Mutating an antibody Fv against a YD repeat-containing protein from Bacillales

Target sequence: MAVFVLMLKEFEDEERVVYQYGPNEDLMGRIEYDKKNGVINQLSQIDSQEFADEFFFKRAGRRLSRMIIKENQNFVDRTTIES

Starting heavy and light chains: VH: EVQLLESGGGLVQPGGSLRLSCAASGFRFSYYEMSWVRQAPGKGLEWVSSIVEKPGRTYYADSVKGRFTISRDNSKNTLYLQMNSLRAEDTAVYYCARLPLGSFGPRSTGDVWGQGTTVTVSS VL: QAVLTQPASLSASPGASASLTCTLRSGINVGGNTIYWYQQKPGSPPQYLLRYRSDSNKQQGSGVPSRFSGSKDASANAGILLISGLQSEDEADYYCMIYHNSGSVFGGGTKLTVL

Structure prediction before any mutation:
């Protein structure tokens, strides 16, 4: 069974990049890469009875880590993660 | 129903202090970044400050940096703005806001704004 | 120079379309920014309308009619709010907003009059 995690770039500047992540455009939490300190932070959580935030945040974190480590910090505008 | 209700506005002299409160209900308060946005009489909107629960970071407009402090108490579902060294140009309606996170569902309708509380800084 | 510039007023007829612009300061590229749009009616707090970054990265606010849409004009370095099929209740102030320098910045607002 495939479950998709949608990531949409919200903004990027010299200090951070922020993505929204979730099951669809209308139901998202926010994840950040803090470029200055080299850490990934959760800025907000998915607020849903149907969708567990932990599932989506974990996968968003992995995808964001891949952008950082394997994709030369090329932060794409939109991506999906099939699990 | 999702609601934000500001309180604590009033008349204060320049150099004075005032603490605004914003009571939140109908949503999981700790899940959201919360903001203060103000609007001077007859003027446009001005973002003042935001607070993010994780990692507990705060952000401020240059016009209030060093004078205003945003905080939150998740156990009371309450957002605060401590305003010190107030100036005439701080006179405005202050809105508590949950700015859009793309949240959707029975308890969420996008952004949420309170009705505002009025701060007047005058001699 | 203001970070975001909006015309102070705009008039259009019922049933027509209005194109509200939000121009970013030189040095800030519209292509790299998500443009948030808000409506405010007299005596009321603002209400979120929509956000637009690209055709594949946008979101319509809950309950906002589809006649409201976002786009960008790259040659003008501007975000655009298009309101088609104008109705009298669309008469309001409209603000754009972006995240900039780790905070939020609003435009000065446009008063839309429907005549």
């Amino acid at each position: 069974m495939a479950v998709f995690v949608l990531m949409l770039k919200e903004f990027e500047d010299e200090e951070r990049v922020v993505y929204q992540y979730g099951p669809n455009e209308d139901l998202m939490g926010r994840i950040e890469y803090d470029k200055k300190n080299g850490v990934i932070n959760q800025l907000s959580q998915i607020d849903s009875q149907e969708f567990a935030d932990e599932f989506f945040f974990k996968r968003a974190g992995r995808r964001l880590s891949r952008m950082i480590i394997k994709e030369n910090q090329n932060f794409v505008d939109r991506t999906t993660i099939e699990s | 129903e999702v609601q934000l209700l500001e309180s604590g506005g009033g008349l204060v002299q320049p150099g004075g202090s005032l603490r605004l409160s914003c009571a939140a209900s109908g949503f999981r308060f700790s899940y959201y970044e919360m903001s203060w946005v103000r609007q001077a009489p007859g003027k446009g909107l001005e973002w003042v400050s935001s607070i993010v629960e994780k990692p507990g970071r705060t952000y401020y407009a240059d016009s209030v940096k060093g004078r205003f402090t945003i905080s939150r108490d998740n156990s009371k579902n309450t957002l605060y703005l401590q305003m010190n060294s107030l100036r005439a140009e701080d006179t405005a309606v202050y809105y508590c806001a949950r700015l859009p996170l793309g949240s959707f569902g029975p308890r969420s309708t996008g952004d949420v704004w309170g009705q505002g509380t009025t701060v007047t800084v005058s001699s | 120079q203001a970070v975001l510039t909006q015309p102070a007023s705009l008039s259009a007829s019922p049933g027509a379309s209005a194109s509200l612009t939000c121009t970013l300061r030189s040095g800030i590229n519209v292509g790299g920014n998500t443009i948030y749009w808000y409506q405010q009616k007299p005596g009321s707090p603002p209400q979120y309308l929509l956000r637009y970054r690209s055709d594949s990265n946008k979101q319509q606010g809950s309950g906002v009619p589809s006649r409201f849409s976002g786009s960008k004009d790259a040659s003008a370095n501007a975000g655009i709010l298009l309101i088609s099929g104008l109705q009298s209740e669309d008469e309001a102030d409209y603000y754009c907003m972006i995240y900039h320098n780790s905070g939020s910045v609003f435009g000065g607002g446009t008063k839309l009059t429907v005549l």

The site spans the target's strands and adjoining loops. The heavy chain covers target R30, E32, D34 and the stretch from N41 to D47, while the light chain lies along L8 to F11 and reaches D77 and R78. Both chains meet Q20 and D26. Numbering is sequential along each chain, and binder positions are labelled heavy or light. All structures here are model-generated, and the effects on binding are computed from them, not measured. The starting Fv is the first working design, and a variant replaces it only if predicted to bind better.

1. The mutations are L to Y at heavy position 101, G to D at heavy 102 and R to I at light 51. In CDR-H3, the leucine rests against target R30 and the glycine grazes M28. The leucine's backbone and the framework arginine both hydrogen-bond to Q20. Against the target, this variant is predicted to perform far worse than the working design. It has no reliable pose, so the cause stays open.

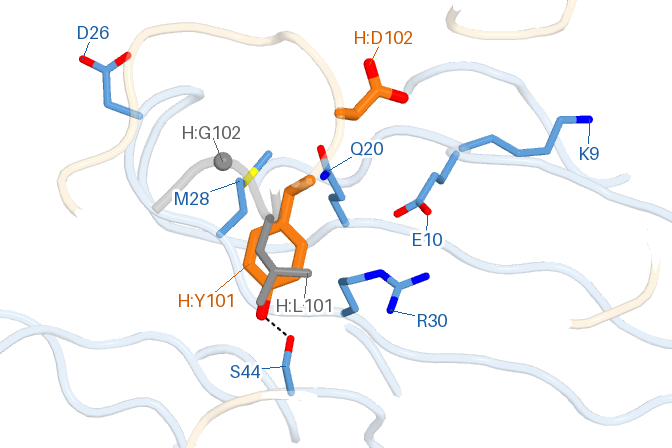
Heavy L101 to Y and G102 to D near target Q20, M28 and R30, with old side chains gray, new ones orange and target residues blue. These views use one predicted model apiece and draw its polar contacts as dashes; only those that persist from model to model count as bonds in the text.

2. This design changes R to F at heavy position 28, V to Y at heavy 52 and G to Y at heavy 102. The arginine forms a salt bridge with target D47, the valine sits against L43 and the glycine skims M28. Affinity is estimated to be far lower than that of the working design. No dependable pose emerges, though a lost charge pair or crowding by the new rings could contribute.

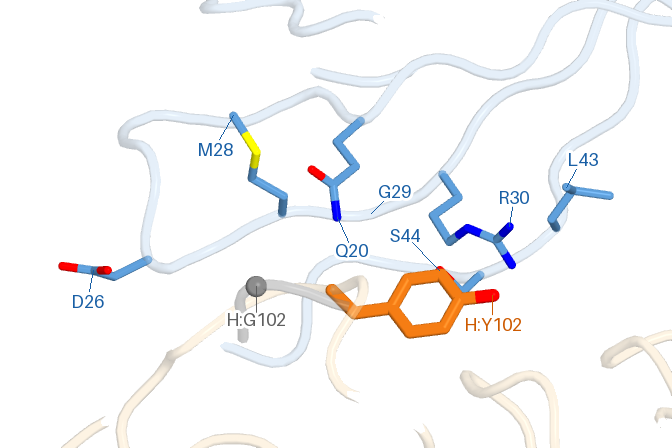
Heavy G102 to Y, overlaid on the earlier pose, near target D26, M28 and R30.

3. Next come R to A at heavy position 57 and Y to I at light 36. The CDR-H2 arginine pairs with target E32 and D34, despite the like charge of nearby R16, and the tyrosine hydrogen-bonds to E10. Carrying these mutations, the binder is expected to form a much weaker interaction. Its placement is uncertain, but neither new side chain can make those polar bonds.

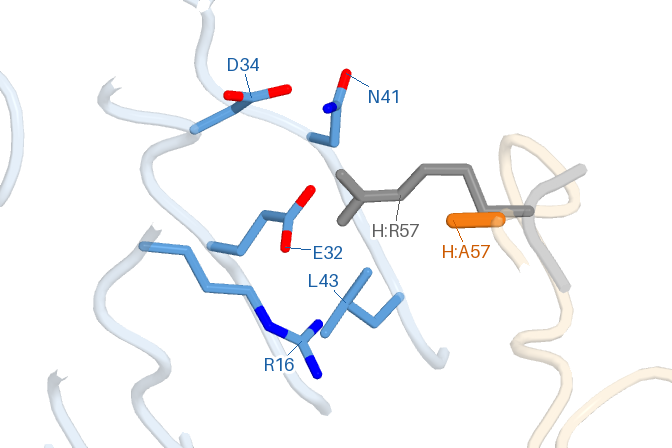
Heavy R57 to A beside target R16, E32 and D34.

4. The mutations are S to E at light position 56 and Y to W at light 99. The serine's backbone hydrogen-bonds to target R78, and the CDR-L3 tyrosine lies against E10 and F11. This variant is predicted to be a better binder, and it becomes the working design. Light E56 keeps the backbone bond, while light W99 keeps the packing and adds a hydrogen bond to target E10. Tryptophan's broad ring and NH donor plausibly help, although the mutations are not tested separately.

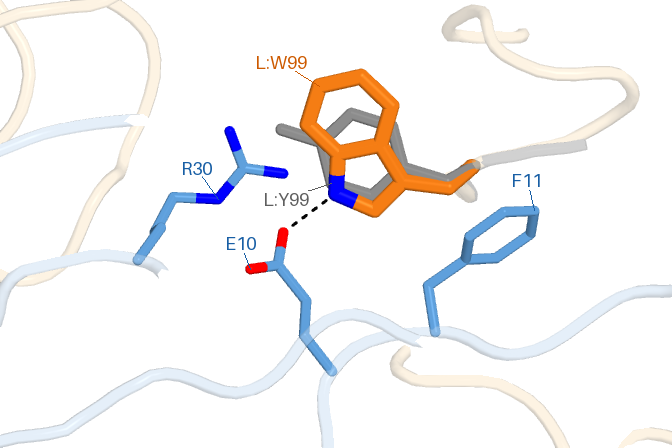
Light Y99 to W beside target E10, F11 and R30.

5. This design changes L to E at heavy position 101 and Y to R at light 36. The leucine's backbone bonds to target Q20, while the tyrosine touches and hydrogen-bonds to E10. Predicted binding strength shrinks sharply. Arginine might seem a natural partner for E10, but no trustworthy pose supports that pairing. Enclosing new charges may cost more than it returns.

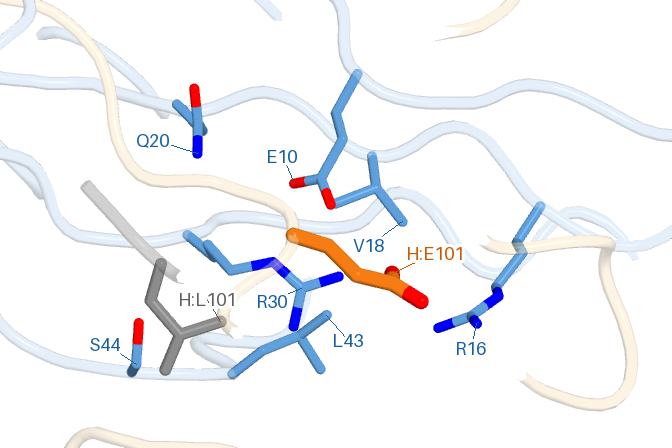
Heavy L101 to E, overlaid on the earlier pose, near target E10, Q20 and R30.

6. Here the mutations are E to D at heavy position 33, Y to V at light 36 and S to T at light 102. The glutamate pairs with target R30, the tyrosine bonds to E10, and the serine brushes D13, E15 and R16. The variant is predicted to perform far worse than the working design. Its contacts are unresolved, but aspartate may fall short of R30, and valine has no hydroxyl to offer E10.

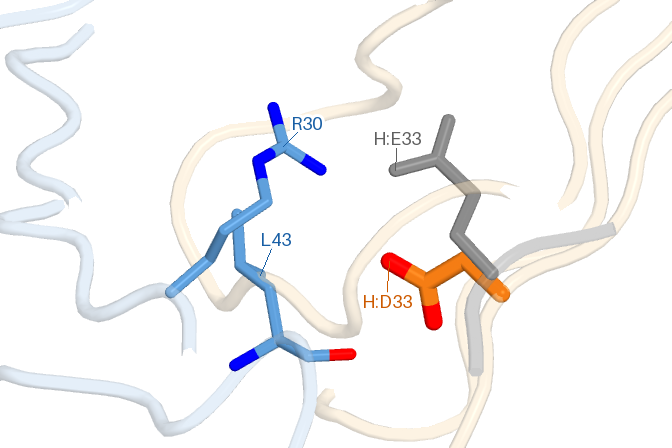
Heavy E33 to D, overlaid on the earlier pose, near target R30 and L43.

7. Next come G to M at heavy position 102, S to T at heavy 103 and N to F at light 57. The glycine grazes target D26 and M28, and the serine bonds to the D47 backbone. The asparagine touches L8 and D77 and bonds to the K9 and D77 backbones. Affinity is estimated to be far lower, and no reliable pose results. One possible cause is that phenylalanine cannot replace the asparagine's hydrogen bonds.

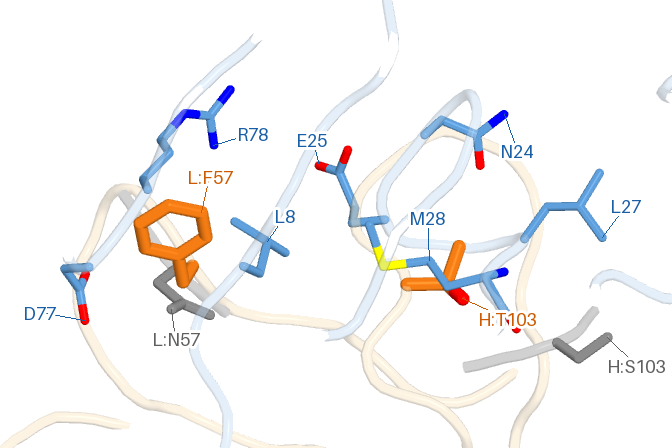
Heavy S103 to T and light N57 to F, overlaid on the earlier pose, near target L8, M28 and D77.

8. This design changes R to G at heavy position 28 and R to A at heavy 57. The first arginine pairs with target D47, the second with E32 and D34. With these mutations, the modelled interaction is much weaker than the working design's. The binder cannot be placed with confidence, plausibly because these acidic patches lose their positive partners.

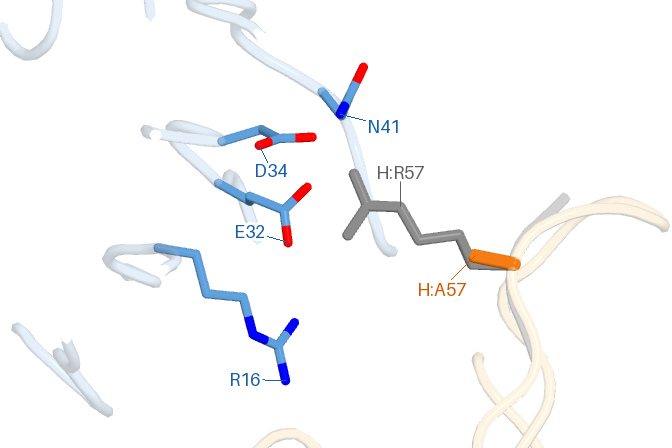
Heavy R57 to A, overlaid on the earlier pose, near target R16, E32 and D34.

9. The mutations are R to H at heavy position 28, K to Y at heavy 54 and R to T at light 51. Heavy R28 pairs with target D47, the lysine skims Q42, L43 and Q45, and light R51 bonds to Q20 and the E25 backbone. The variant is predicted to be a far worse binder. Its pose is uncertain, but shedding so much positive charge may suit this largely acidic site poorly.

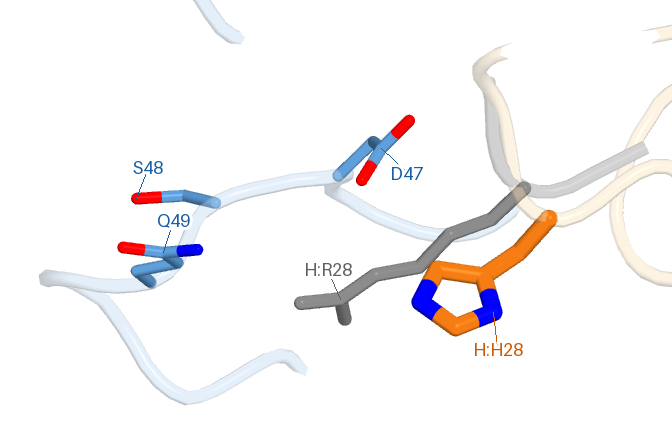
Heavy R28 to H, overlaid on the earlier pose, near target D47, S48 and Q49.

10. Next come G to F at heavy position 102, R to T at light 53 and E to Q at light 56. The glycine brushes target D26 and M28, and the glutamate's backbone bonds to R78. The arginine pairs with D77 and bonds to the E10 backbone, while pressing against positively charged K9. Computed binding strength drops steeply. With no dependable pose, added bulk in CDR-H3 and lost contacts in CDR-L2 both remain possible causes.

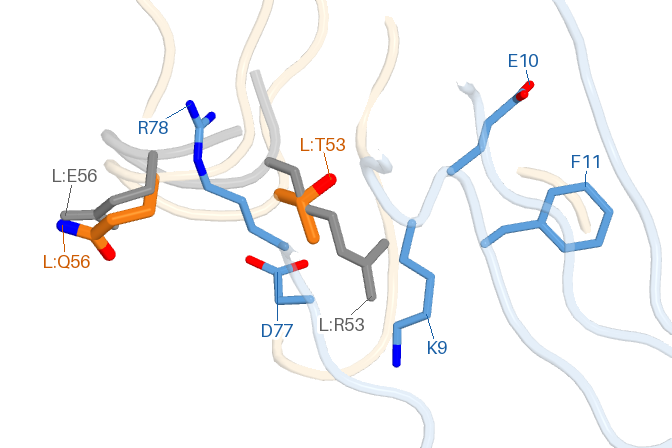
Light R53 to T and E56 to Q beside target K9, E10, D77 and R78.

11. This design changes Y to V at heavy position 32, E to D at heavy 33 and Y to F at heavy 59. Heavy Y32 touches and hydrogen-bonds to target D47, the glutamate pairs with R30, and heavy Y59 now only grazes R16 and E32. The variant is expected to perform far worse than the working design. Its contacts are unresolved, though the shorter CDR-H1 side chains may miss their partners.

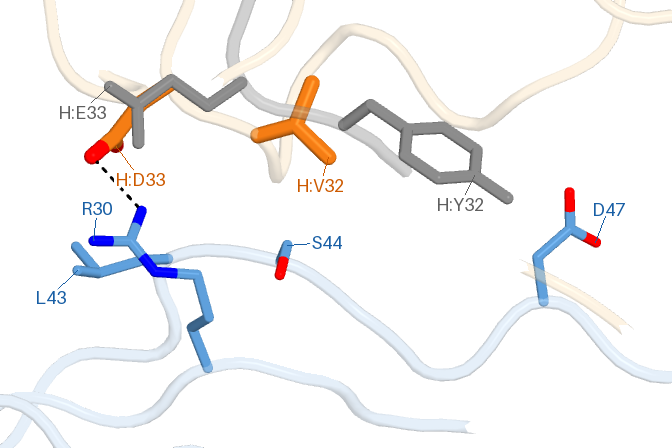
Heavy E33 to D and Y32 to V beside target R30, L43 and D47.

12. The mutations are E to D at heavy position 33 and R to K at both heavy 57 and light 53. The old residues form salt bridges with target R30, the E32 and D34 pair, and D77, respectively. Affinity is estimated to be far lower, and the binder finds no reliable pose. Every charge is preserved, which suggests that reach and hydrogen-bond geometry matter at one or more of these positions.

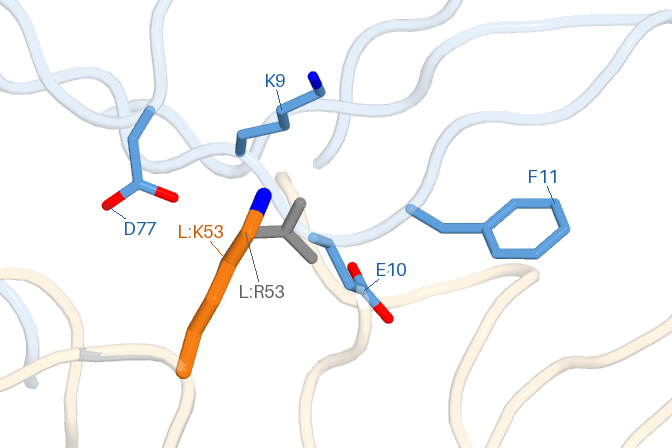
Light R53 to K, overlaid on the earlier pose, near target K9, E10 and D77.

13. Here the mutations are R to N at heavy position 28, G to E at heavy 102 and F to L at heavy 104. The arginine pairs with target D47 and the glycine skims D26 and M28. The phenylalanine rests on D26, sharing a backbone hydrogen bond with it. This binder is predicted to form a much weaker interaction. It adopts a different pose, in which heavy N28 merely brushes target D47, heavy E102 grazes E10, and heavy L104 skims Q20 and E25. Losing the holds on D47 and D26 probably contributes.

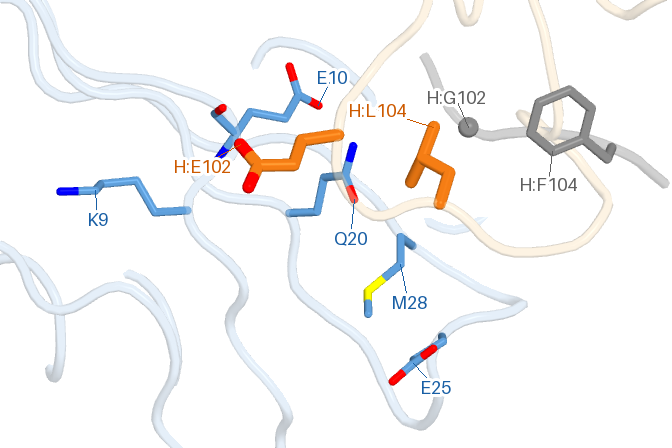
Heavy F104 to L and G102 to E near target E10, Q20 and E25, with the old binder overlaid on the new pose.

14. This design changes T to S at light position 34, R to Y at light 53 and E to S at light 56. The threonine and arginine bond to the backbone of target E10, and the arginine also pairs with D77 while lying against K9. The glutamate's backbone bonds to R78. The variant is predicted to be a better binder and becomes the working design. Light S34 keeps its bond and adds packing and a backbone-to-backbone bond with target E10. Light Y53 lies against K9, E10 and D77, and light S56 retains the R78 bond. Elsewhere, light G32 gains a backbone bond with target E12, and light Q59 trades packing on E25 for bonds to Q20 and the E25 backbone. Light R51 loses its Q20 bond, and light N57 its packing on D77. Serine may allow a closer approach, while tyrosine may relieve repulsion from K9 without giving up bulk, but neither effect is isolated.

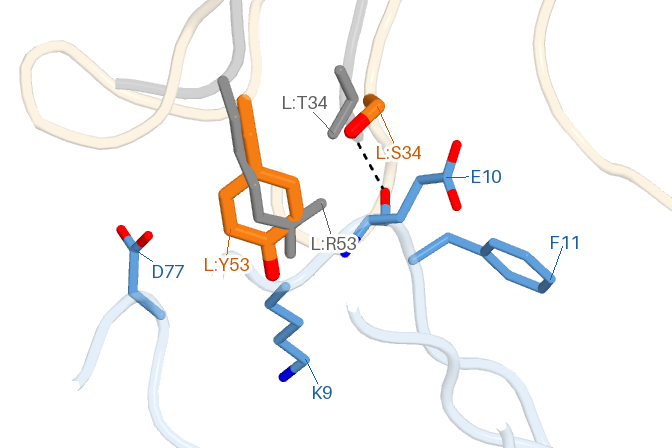
Light R53 to Y and T34 to S beside target K9, E10 and D77.

15. Next come R to E at heavy position 57 and S to A at light 54. The arginine pairs with target E32 and D34, and the serine hydrogen-bonds to D77. Predicted binding strength shrinks greatly. No trustworthy pose emerges, but glutamate would likely repel the acidic pair, and alanine lacks the serine's hydroxyl.

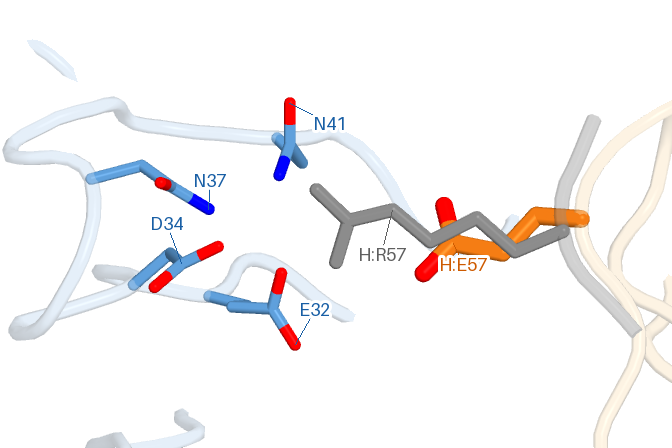
Heavy R57 to E, overlaid on the earlier pose, near target E32 and D34.

16. The mutations are G to A at heavy position 105 and S to R at light 54. The glycine grazes target D26, and the serine bonds to D77. The variant is predicted to perform far worse than the working design. Heavy A105 still only grazes D26, while light R54 lies against D77 and forms a salt bridge with it. However, light N57 loses a hydrogen bond to D77, and heavy P55 its packing on N41. The long arginine may disturb its neighbours, though the contacts do not explain so large a drop.

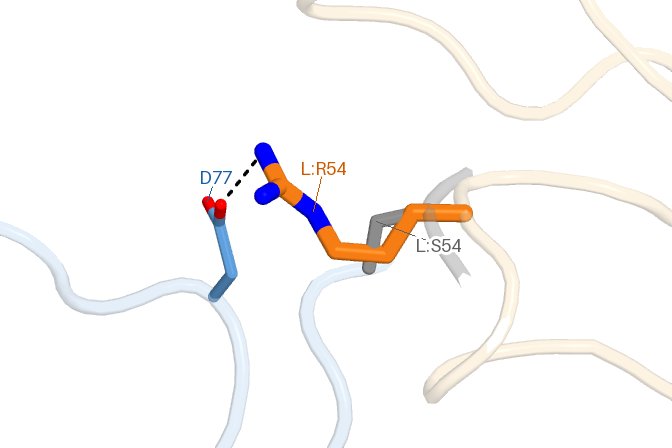
Light S54 to R beside target D77.

17. This design changes K to I at heavy position 54, S to T at light 34 and Y to K at light 53. The lysine skims target Q42, L43 and Q45, the serine holds the E10 backbone, and the tyrosine covers K9, E10 and D77. Affinity is estimated to be far lower than the working design's. The pose is uncertain, but returning a positive charge beside K9 and a branched side chain beside E10 could spoil the fit.

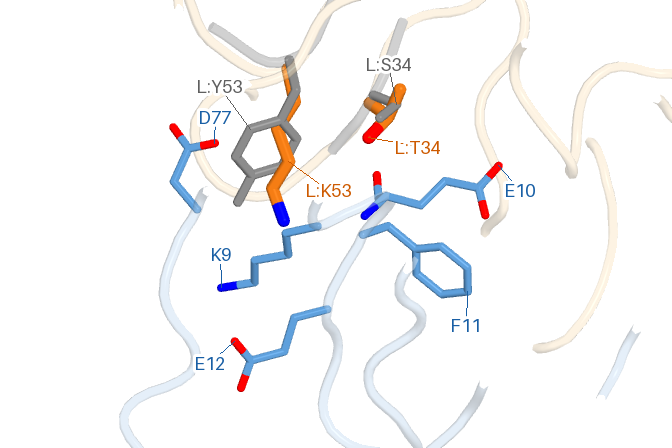
Light Y53 to K and S34 to T, overlaid on the earlier pose, near target K9, E10 and D77.

18. Here the mutations are V to L at heavy position 52, S to R at heavy 108 and S to N at light 34. The valine rests on target L43, heavy S108 has no consistent contact, and light S34 holds E10. With these mutations, the binder is expected to interact much more weakly. Heavy R108 gains a salt bridge with target D26 and light N34 adds a bond to E10, but heavy L52 only brushes R30 and L43. Heavy R28 and Y31 lose backbone bonds to target D47 and Q45, and heavy P55 no longer rests on N41. Poorer seating of the heavy chain seems to outweigh the new bonds.

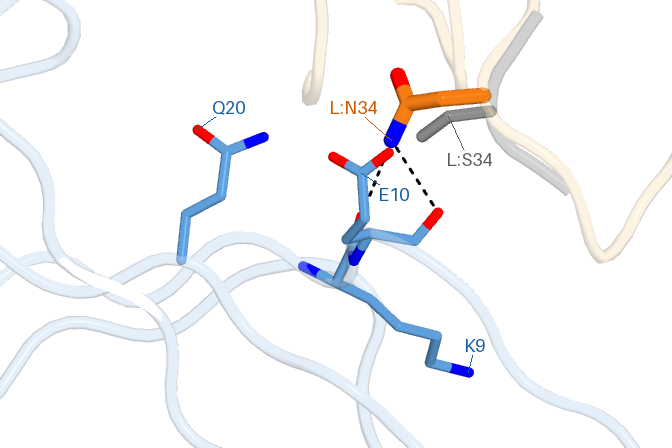
Light S34 to N beside target K9, E10 and Q20.

The best overall is design 14: VH: EVQLLESGGGLVQPGGSLRLSCAASGFRFSYYEMSWVRQAPGKGLEWVSSIVEKPGRTYYADSVKGRFTISRDNSKNTLYLQMNSLRAEDTAVYYCARLPLGSFGPRSTGDVWGQGTTVTVSS VL: QAVLTQPASLSASPGASASLTCTLRSGINVGGNSIYWYQQKPGSPPQYLLRYYSDSNKQQGSGVPSRFSGSKDASANAGILLISGLQSEDEADYYCMIWHNSGSVFGGGTKLTVL

It is predicted to bind far better than the starting Fv. It carries T to S at light position 34, R to Y at light 53 and Y to W at light 99, with light 56 back at its original serine.

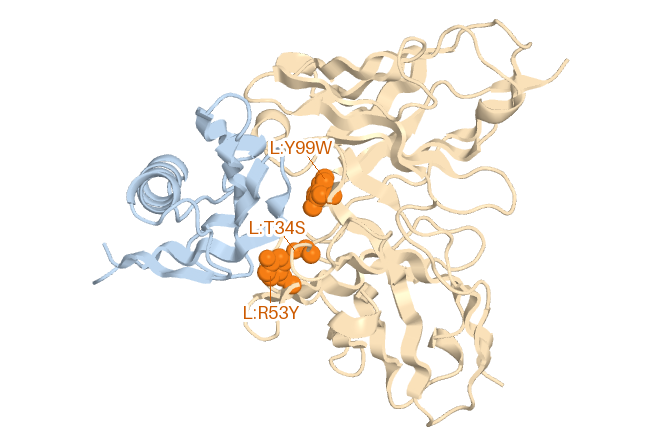
The final complex, with the target pale blue, the binder pale orange and side chains that differ from the start as orange spheres.

On the light chain, the predictions favor a close, uncharged fit around target K9 to F11: a small serine at 34, tyrosines at 36 and 53, and tryptophan at 99. Around target D77, they favor keeping the compact hydrogen-bonding residues light S54 and N57. Light 56 bonds through its backbone and appears to accept serine or glutamate.

On the heavy chain, they favor the original long, charged side chains: R28 for target D47, E33 for target R30, and R57 for target E32 and D34. Aromatic heavy Y31, Y32 and F104 and compact heavy V52 supply the packing.

The predictions disfavor designs that shorten, remove or reverse those charged side chains, replace light Y36, or give heavy G102 a side chain. Each such mutation comes with others, so these cautions are inferences. An extra salt bridge is also no assurance of better predicted binding when backbone bonds or packing are lost elsewhere.